A histidine stood on a β-strand near the middle of the binding site on bacterial large ribosomal subunit protein uL18, its ring capable of both hydrogen bonding and close packing. Around it lay a mixed surface of polar and nonpolar side chains, bordered by loops. A 70-residue helical minibinder was varied against this surface in successive rounds, each variant being made from the best design so far, called the reference, and compared with it. Nothing here was measured: every structure and every effect on binding was predicted by computation.

The target had the sequence: MSKKNGNELRKRRHQRLRQKVKGTAERPRLHVARTLRHIHVQVIDDVNGKTLVAASTLQSEIAGQIEGGKGSVEAAKIVGANIAAKAKAAGIEAVVFDRNGVQYHGAVKEFAEAAREAGLQF

The starting binder, which was the first reference, had the sequence: SREERVYRIRMRLYELADRIAEANKEEKERLKREYRRLLSMLKKLKAEGPSYEIIYLINYIKMMLEYLSQ

This is the structural model for those sequences.
Amino acid sequence: MSKKNGNELRKRRHQRLRQKVKGTAERPRLHVARTLRHIHVQVIDDVNGKTLVAASTLQSEIAGQIEGGKGSVEAAKIVGANIAAKAKAAGIEAVVFDRNGVQYHGAVKEFAEAAREAGLQF
Amino acid sequence: SREERVYRIRMRLYELADRIAEANKEEKERLKREYRRLLSMLKKLKAEGPSYEIIYLINYIKMMLEYLSQ
């Protein structure tokens, strides 16, 4: 009878910050996800349950700009600039950055800096 | 728990996404079927109550299905 293992698994899954990040139509949630090989980004209106704009290193327009790995710092900068441009074209200037469970280092940091340099406010 | 199931689904979705770029037609059809199965599971979990994580993952799957259809 081992009850400890369930608690340890929960603790590991919940070591991220417990703060909830909620996006609205006026200030949507900028969510970045990294897989082993790719970066996927959404700008989300959580009130209406809709993704307003998205970008991914799977998209040919973005993949074609990347010479190295699609999860690299180079890729993060390109995706960051791309999502910012898409957001601005959709009339979105300010977002709430969702870092839930993601370390602010390397590719995630470079993504955020590129998005800010391209004019997205957060 | 619901959170455990959502976490496992997220890990599976990310694993599948890494296969999309190099998938041939037959592999794309298998990936589409797997994504639709996971979408159905997430919709059932969504019905148990609101979750911003589930909303994100549902929309993530829709985006992947679009990539697989190109």

Two binder helices met the target. From the first, Tyr14 rested on target Ala33 and Thr35, Asp18 engaged the target loop from Thr35 to Arg37, and Ile20 touched target Leu58. The third lay across the strands, with Tyr52 at one end and Tyr67 at the other, and brought Tyr60 and Met64 against the target's histidine, His40.

In round 1, the sequence containing p.Asp18Glu and p.Tyr67His was predicted to bind far more loosely. Binder Asp18 had hydrogen-bonded to target Thr35 and to the backbone of Leu36 and Arg37, while binder Tyr67 had leaned on target Leu58. The variant could not be placed reliably on the target, so its contacts were unknown, and this round could not divide the blame.

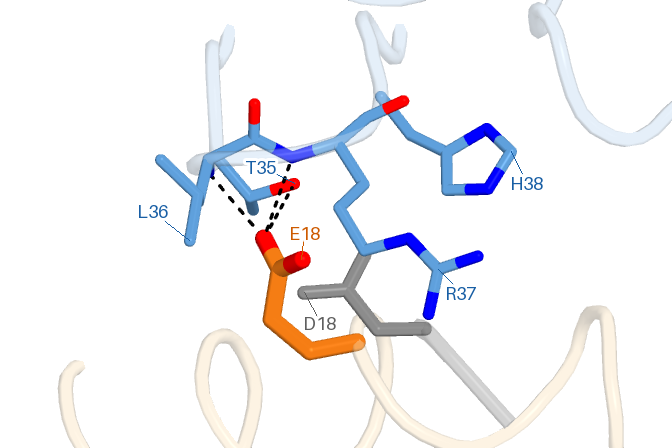
The binder substitution p.Asp18Glu, with the old side chain in gray, the new one in orange, and target Thr35, Leu36, Arg37 and His38 in blue. Dashes in these pictures mark polar contacts in a single prediction; the text follows the consensus of the predictions, so the two can differ.

In round 2, p.Tyr52Asn rendered the modelled binder no more or less sticky. The tyrosine had touched target Lys22 and Asp46 and made a backbone hydrogen bond to target Arg29. Asparagine kept only the contact with Asp46, which suggested that the others contributed little. The reference stood.

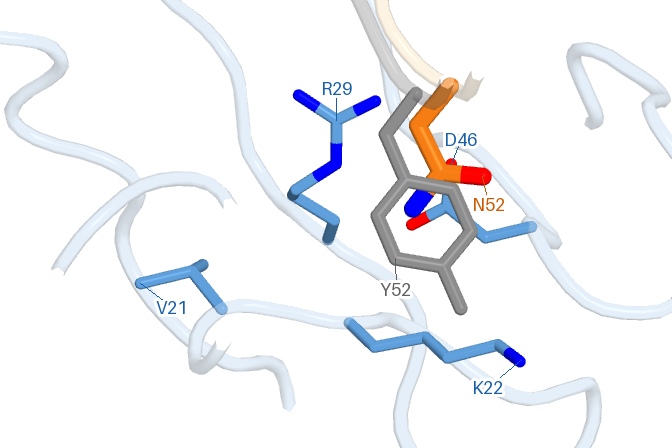
The p.Tyr52Asn substitution beside target Val21, Lys22, Arg29 and Asp46.

The computed outcome of p.Glu4Gln with p.Tyr67His, in round 3, was a less stable complex. Binder Glu4, early in the first helix, had held no lasting contact with the target, and the variant had no dependable bound arrangement. The contacts did not explain the loss, and the pair was dropped.

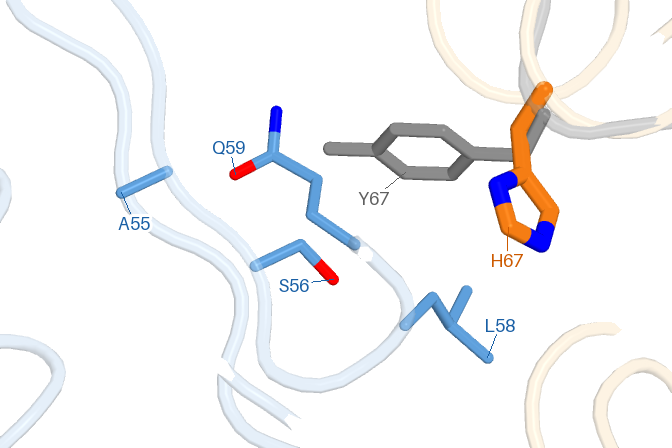
The p.Tyr67His substitution near target Ala55, Ser56, Leu58 and Gln59.

With p.Tyr67His alone, in round 4, the binder appeared in the model to bind about as tightly, and the reference was retained. Histidine lay against target Leu58 as tyrosine had. By inference, the losses in rounds 1 and 3 arose from the accompanying substitutions or from the combinations.

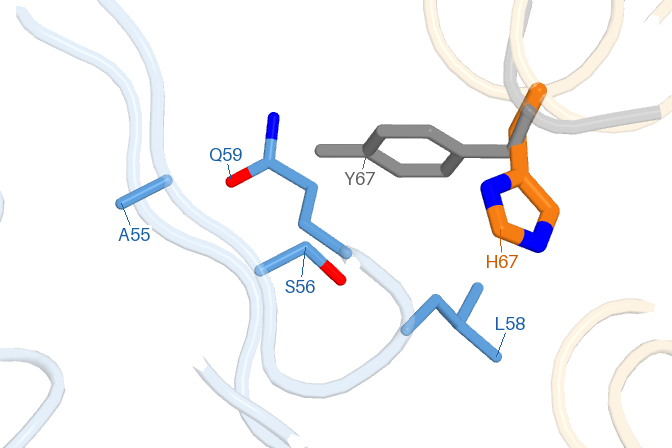
The p.Tyr67His substitution with target Leu58 and its neighbours Ser56 and Gln59.

In round 5, the sequence containing p.Tyr7Gln and p.Tyr52His bound with essentially unchanged predicted tightness and was not adopted. Neither side chain at binder position 7 engaged the target steadily. Binder His52 still touched target Lys22 and Asp46 but lacked the backbone hydrogen bond to Arg29, a further sign that this end of the third helix was tolerant.

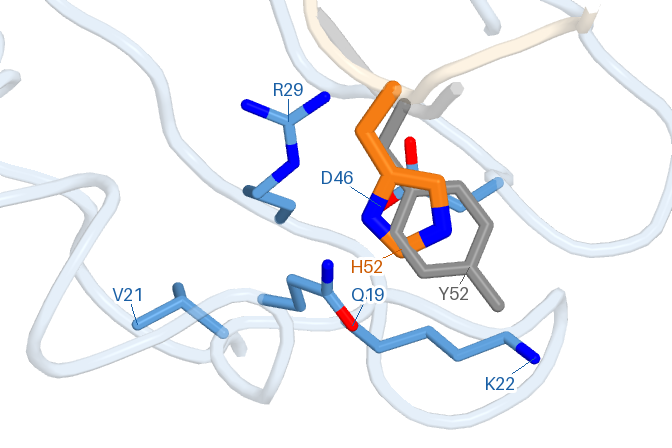
The p.Tyr52His substitution among target Gln19, Val21, Lys22, Arg29 and Asp46.

In round 6, p.Met64Leu made the binder less sticky in the prediction. Binder Met64 had reached both target His40 and Leu58, whereas the leucine variant could not be positioned with confidence. Both side chains are nonpolar, so shape was the likelier cause: a flexible, unbranched methionine may fit where a forked leucine cannot. Methionine stayed.

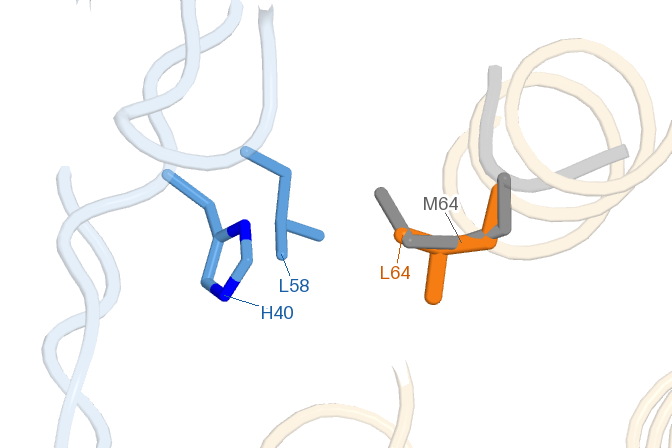
The p.Met64Leu substitution next to target His40 and Leu58.

The predicted effect of p.Tyr56Asn, in round 7, was to destabilize the complex. Binder Tyr56 had covered target His31, Gln42 and Ile44 on the strands. Asparagine perhaps surrendered that packing without supplying anything in exchange, although the variant's placement was too uncertain to tell. It too was set aside.

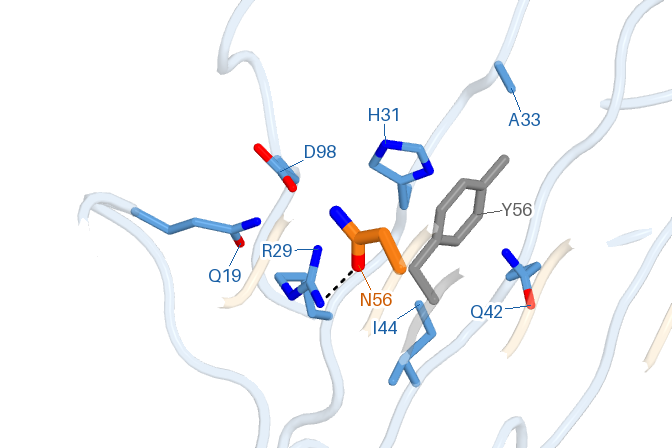
The p.Tyr56Asn substitution facing target Arg29, His31, Gln42 and Ile44.

With p.Tyr60Phe, in round 8, the binder was predicted to bind far more tightly, and this variant became the reference. Binder Tyr60 had both pressed against target His40 and hydrogen-bonded to it. Phenylalanine kept the packing and gave up the bond. Since only a hydroxyl was removed, that group had probably cost more, through crowding or separation from water, than its hydrogen bond repaid.

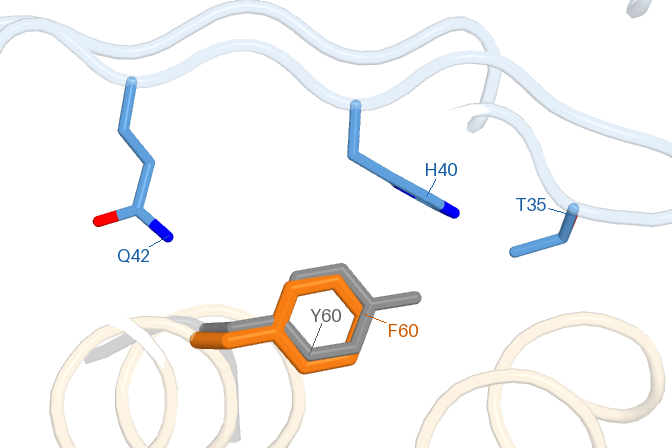
The p.Tyr60Phe substitution beside target Thr35, His40 and Gln42.

In round 9, the sequence containing p.Ser1Glu and p.Asp18Glu was computed to bind far more loosely than the new reference. Binder position 1 had no stable contact before or after. Glu18 kept the hydrogen bonds to target Thr35 and the Arg37 backbone but lost that to the Leu36 backbone, and binder Met64 came away from target His40. Glutamate's extra methylene plausibly upset the spacing between helix and loop.

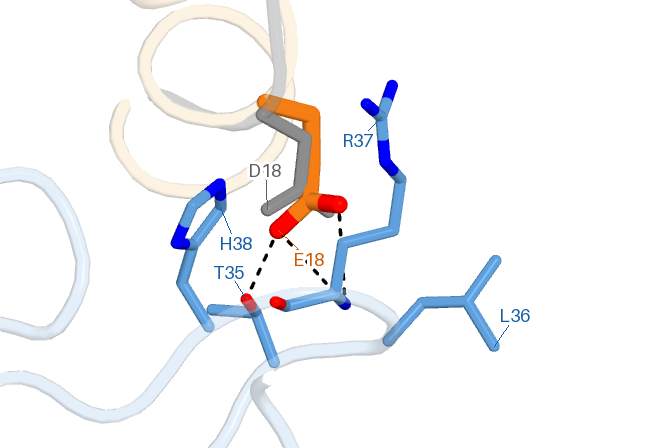
The p.Asp18Glu substitution at the target loop from Thr35 to His38.

In round 10, p.Asp18Glu with p.Asn59His rendered the modelled binder far less sticky. In the binder's third helix, His59 preserved asparagine's hydrogen bond to the backbone of target Gly49 and added packing against Gly49 and Thr51. Binder Glu18 touched target Leu36 but again missed the bond to its backbone. The recurrence implicated glutamate without clearing histidine, and neither was kept.

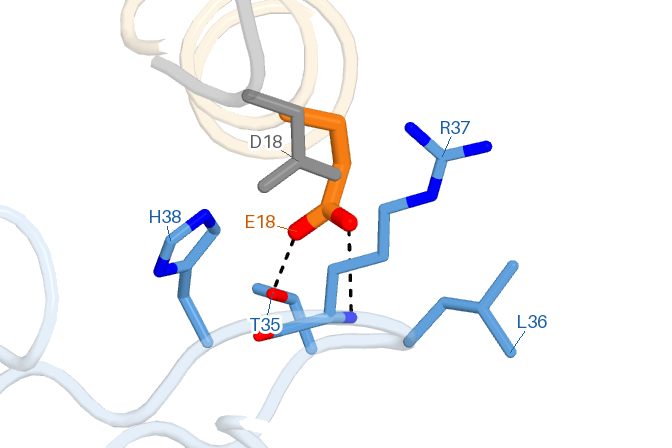
The p.Asp18Glu substitution with target Thr35, Leu36, Arg37 and His38.

The computed outcome of p.Tyr56Ser with p.Met63Phe, in round 11, was a more stable complex, and both entered the reference. Binder Ser56 still touched target His31, and in place of tyrosine's wider packing it hydrogen-bonded to target Arg29 and, through its own backbone, to target Gln42. Binder Met63 had lain on target Gln42 and Ala54, whereas Phe63 spread over target Ala54, Ser56 and Gln59.

Neighbouring contacts shifted too. Binder Asn59 gained a hydrogen bond to target Thr51, binder Phe60 reached target Ala33, and binder Tyr67 traded contact with target Ser56 and Gln59 for a bond to the Leu58 backbone. The helix may have settled differently on the strands, but neither substitution could be credited alone.

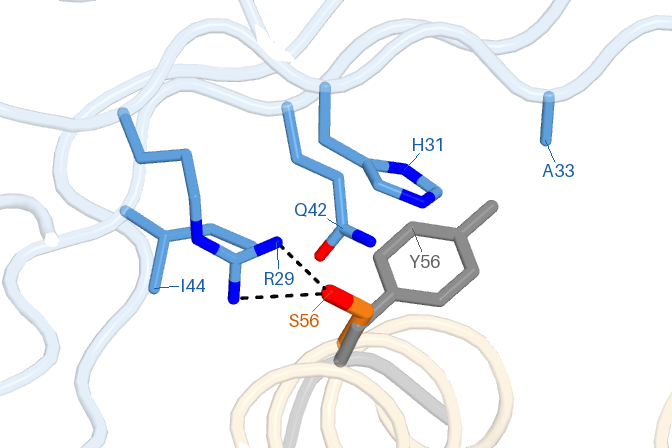
The p.Tyr56Ser substitution facing target Arg29, His31, Ala33, Gln42 and Ile44.

With p.Glu4Arg and p.Tyr14Phe, in round 12, the binder appeared in the prediction to hold about as tightly, so the reference stood. Binder Glu4 had by then formed a salt bridge with target Lys11, which arginine lost. Binder Phe14 rested on target Ala33 and Thr35 as tyrosine had. Unless opposing effects cancelled, neither the bridge nor the hydroxyl mattered much.

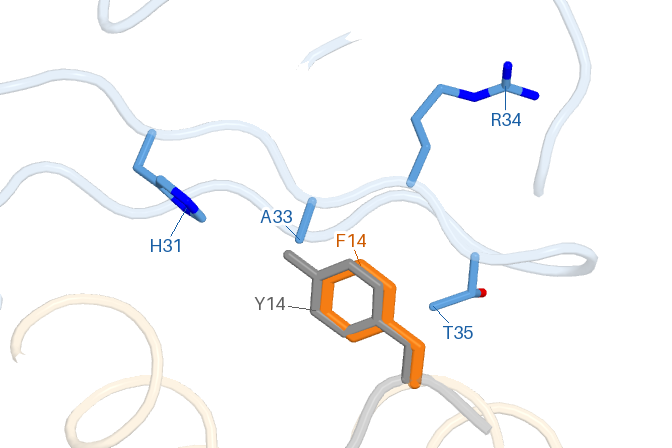
The p.Tyr14Phe substitution near target His31, Ala33, Arg34 and Thr35.

In round 13, the sequence containing p.Ala17Ser and p.Phe63Met showed little change in predicted tightness and was not carried forward. Binder Ala17, in the first helix, had only grazed target Thr35 and His40, whereas serine hydrogen-bonded to His40. Binder Met63 touched target Gln42 instead of the patch under the ring, and binder Tyr67 exchanged its bond to the target backbone for contacts with target Ser56 and Gln59. Either phenylalanine was dispensable or the new serine compensated for its removal.

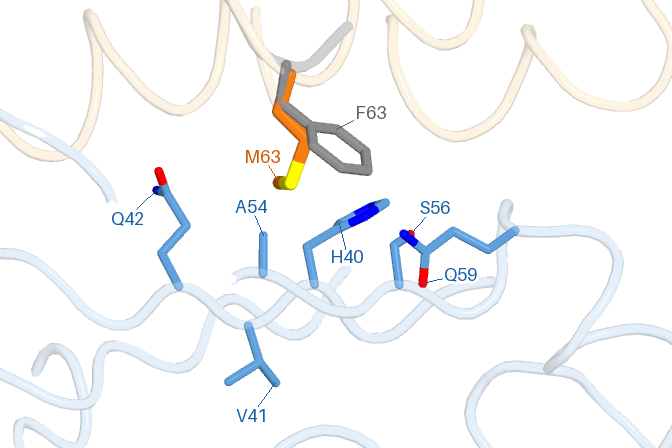
The p.Phe63Met substitution among target His40, Gln42, Ala54, Ser56 and Gln59.

In round 14, p.Ser51Glu left the modelled binder less sticky and was discarded. Ser51, in the binder loop before the third helix, had just brushed target Arg18. Glutamate found no steady partner, while binder Ile55 gained contact with target Asp46. These changes did not account for the loss. Serine often caps the start of a helix, so the cause may have lain within the binder.

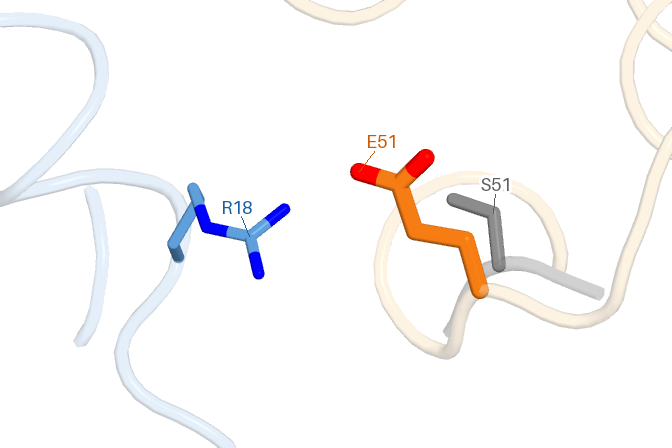
The p.Ser51Glu substitution near target Arg18.

The predicted effect of p.Arg10Lys with p.Tyr67Ile, in round 15, was to stabilize the complex, and the variant became the reference. In the binder's first helix, Arg10 had touched and hydrogen-bonded to target His14, whereas lysine bonded to target Asn100. Binder Ile67 stayed against target Leu58 without tyrosine's bond to its backbone, and binder Phe63 extended onto target Ala55. An aliphatic side chain is a natural partner for leucine, but the gain could have come from either substitution or both.

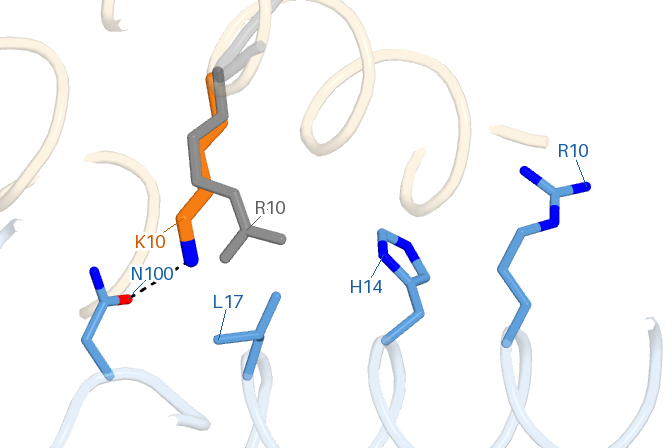
The binder's p.Arg10Lys substitution with the target's Arg10, His14, Leu17 and Asn100.

With p.Glu3Leu and p.Asn59Tyr, in round 16, the binder was expected to bind less tightly, and the reference held. Binder Leu3 lost glutamate's salt bridge to target Arg18. Binder Tyr59 replaced hydrogen bonds to target Thr51 and the Gly49 backbone with packing against target Ile44, Gly49 and Lys50. The backbones of binder Tyr52 and Ser56 also lost their bonds to target Arg29 and Gln42, suggesting that the bulky ring disturbed the seating of the helix.

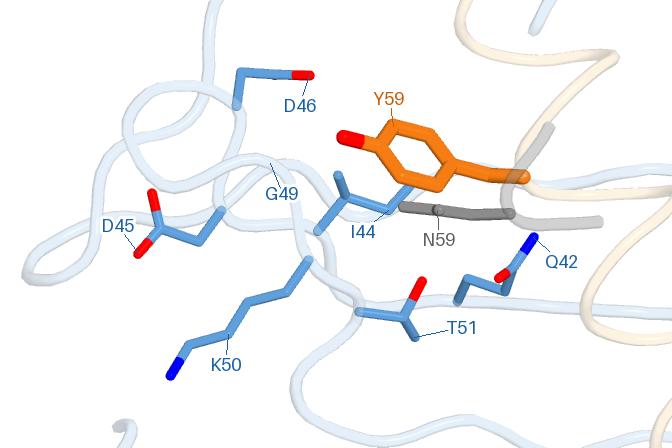
The p.Asn59Tyr substitution beside target Ile44, Gly49, Lys50 and Thr51.

In round 17, the sequence containing p.Asp18Glu and p.Ile67Val was predicted to bind more loosely and was dropped. Binder Glu18 gained contacts, including a salt bridge to target Arg37, yet once more lacked the bond to the Leu36 backbone. The shorter Val67 scarcely reached target Leu58. Binder Asn59 also lost its bond to target Thr51, and binder Phe60 left target Ala33. Either substitution could have contributed, and the added contacts evidently did not make up the deficit.

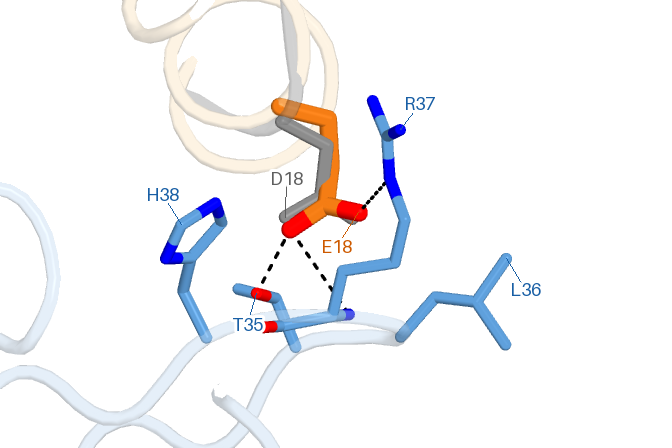
The p.Asp18Glu substitution alongside target Thr35, Leu36, Arg37 and His38.

In round 18, p.Glu3Leu with p.Asn59Met rendered the binder about as sticky as before in the model, leaving the reference in place. The bridge to target Arg18 disappeared, and binder Met59 exchanged asparagine's hydrogen bonds for packing against target Ile44, Gly49 and Lys50. Target Gln42 lost its bond to the backbone of binder Ser56 but gained contact with binder Phe63. Only position 59 distinguished this variant from that of round 16, so a pliable chain seemed better accommodated there than tyrosine's rigid ring.

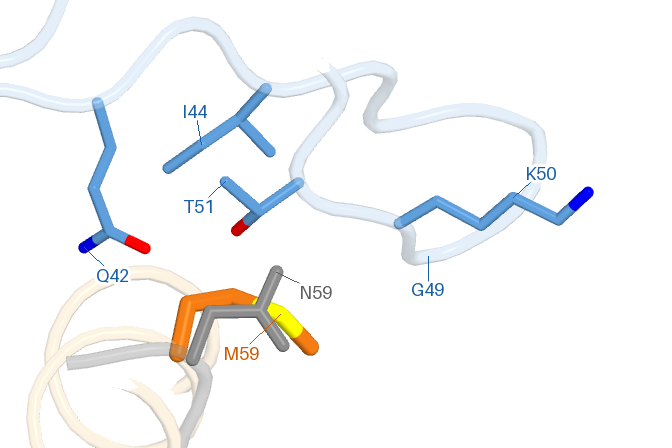
The p.Asn59Met substitution among target Gln42, Ile44, Gly49, Lys50 and Thr51.

The computed outcome of p.Glu3Gln, in round 19, was a complex of much the same stability, and the substitution was not adopted. Glutamine preserved the size of binder Glu3 but removed its charge, and with it the salt bridge to target Arg18. That ion pair apparently added little, as is common where water competes for both partners.

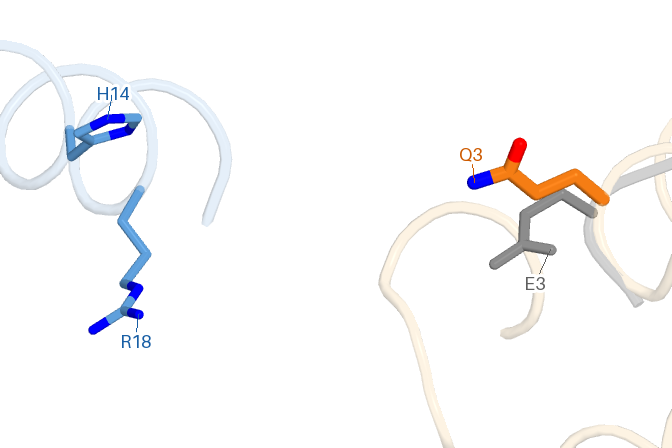
The p.Glu3Gln substitution near target His14 and Arg18.

The best design overall was the reference from round 15, which carried p.Arg10Lys, p.Tyr56Ser, p.Tyr60Phe, p.Met63Phe and p.Tyr67Ile. It was predicted to bind far better than the starting binder, and its interface was modelled with confidence.

Its sequence was: SREERVYRIKMRLYELADRIAEANKEEKERLKREYRRLLSMLKKLKAEGPSYEIISLINFIKFMLEILSQ

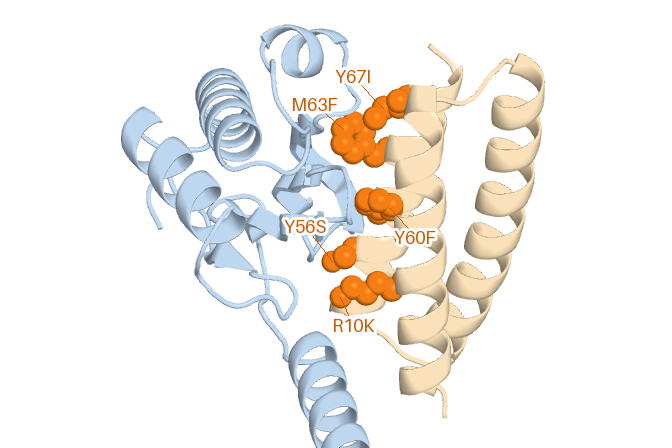
The whole final complex, with the target in pale blue, the binder in pale orange, and the side chains that differ from the start as orange spheres.

The predictions favored a binder that met target His40 and Leu58 with well-fitted nonpolar side chains. The clearest preferences, each isolated by a single substitution, were phenylalanine over tyrosine at binder position 60 and methionine over leucine at 64. At the target loop from Thr35 to Arg37 they favored the short carboxylate of binder Asp18: every variant with glutamate there fared worse, although each carried a second substitution. Binder Ser56 with Phe63, and Lys10 with Ile67, were supported as pairs, each combining a hydrogen-bonding side chain with a nonpolar one. Binder position 59 was served by asparagine bonding to target Gly49 and Thr51, or about equally by a flexible methionine.

Binder position 52, the hydroxyl of Tyr14 and the salt bridge from Glu3 left room for variation. The predictions argued against tyrosine at binder position 59, asparagine at 56 and glutamate at 51, and less directly against glutamine at 4. Across this surface they favored side chains of suitable length and shape, and an extra hydrogen bond or salt bridge was no assurance of tighter predicted binding.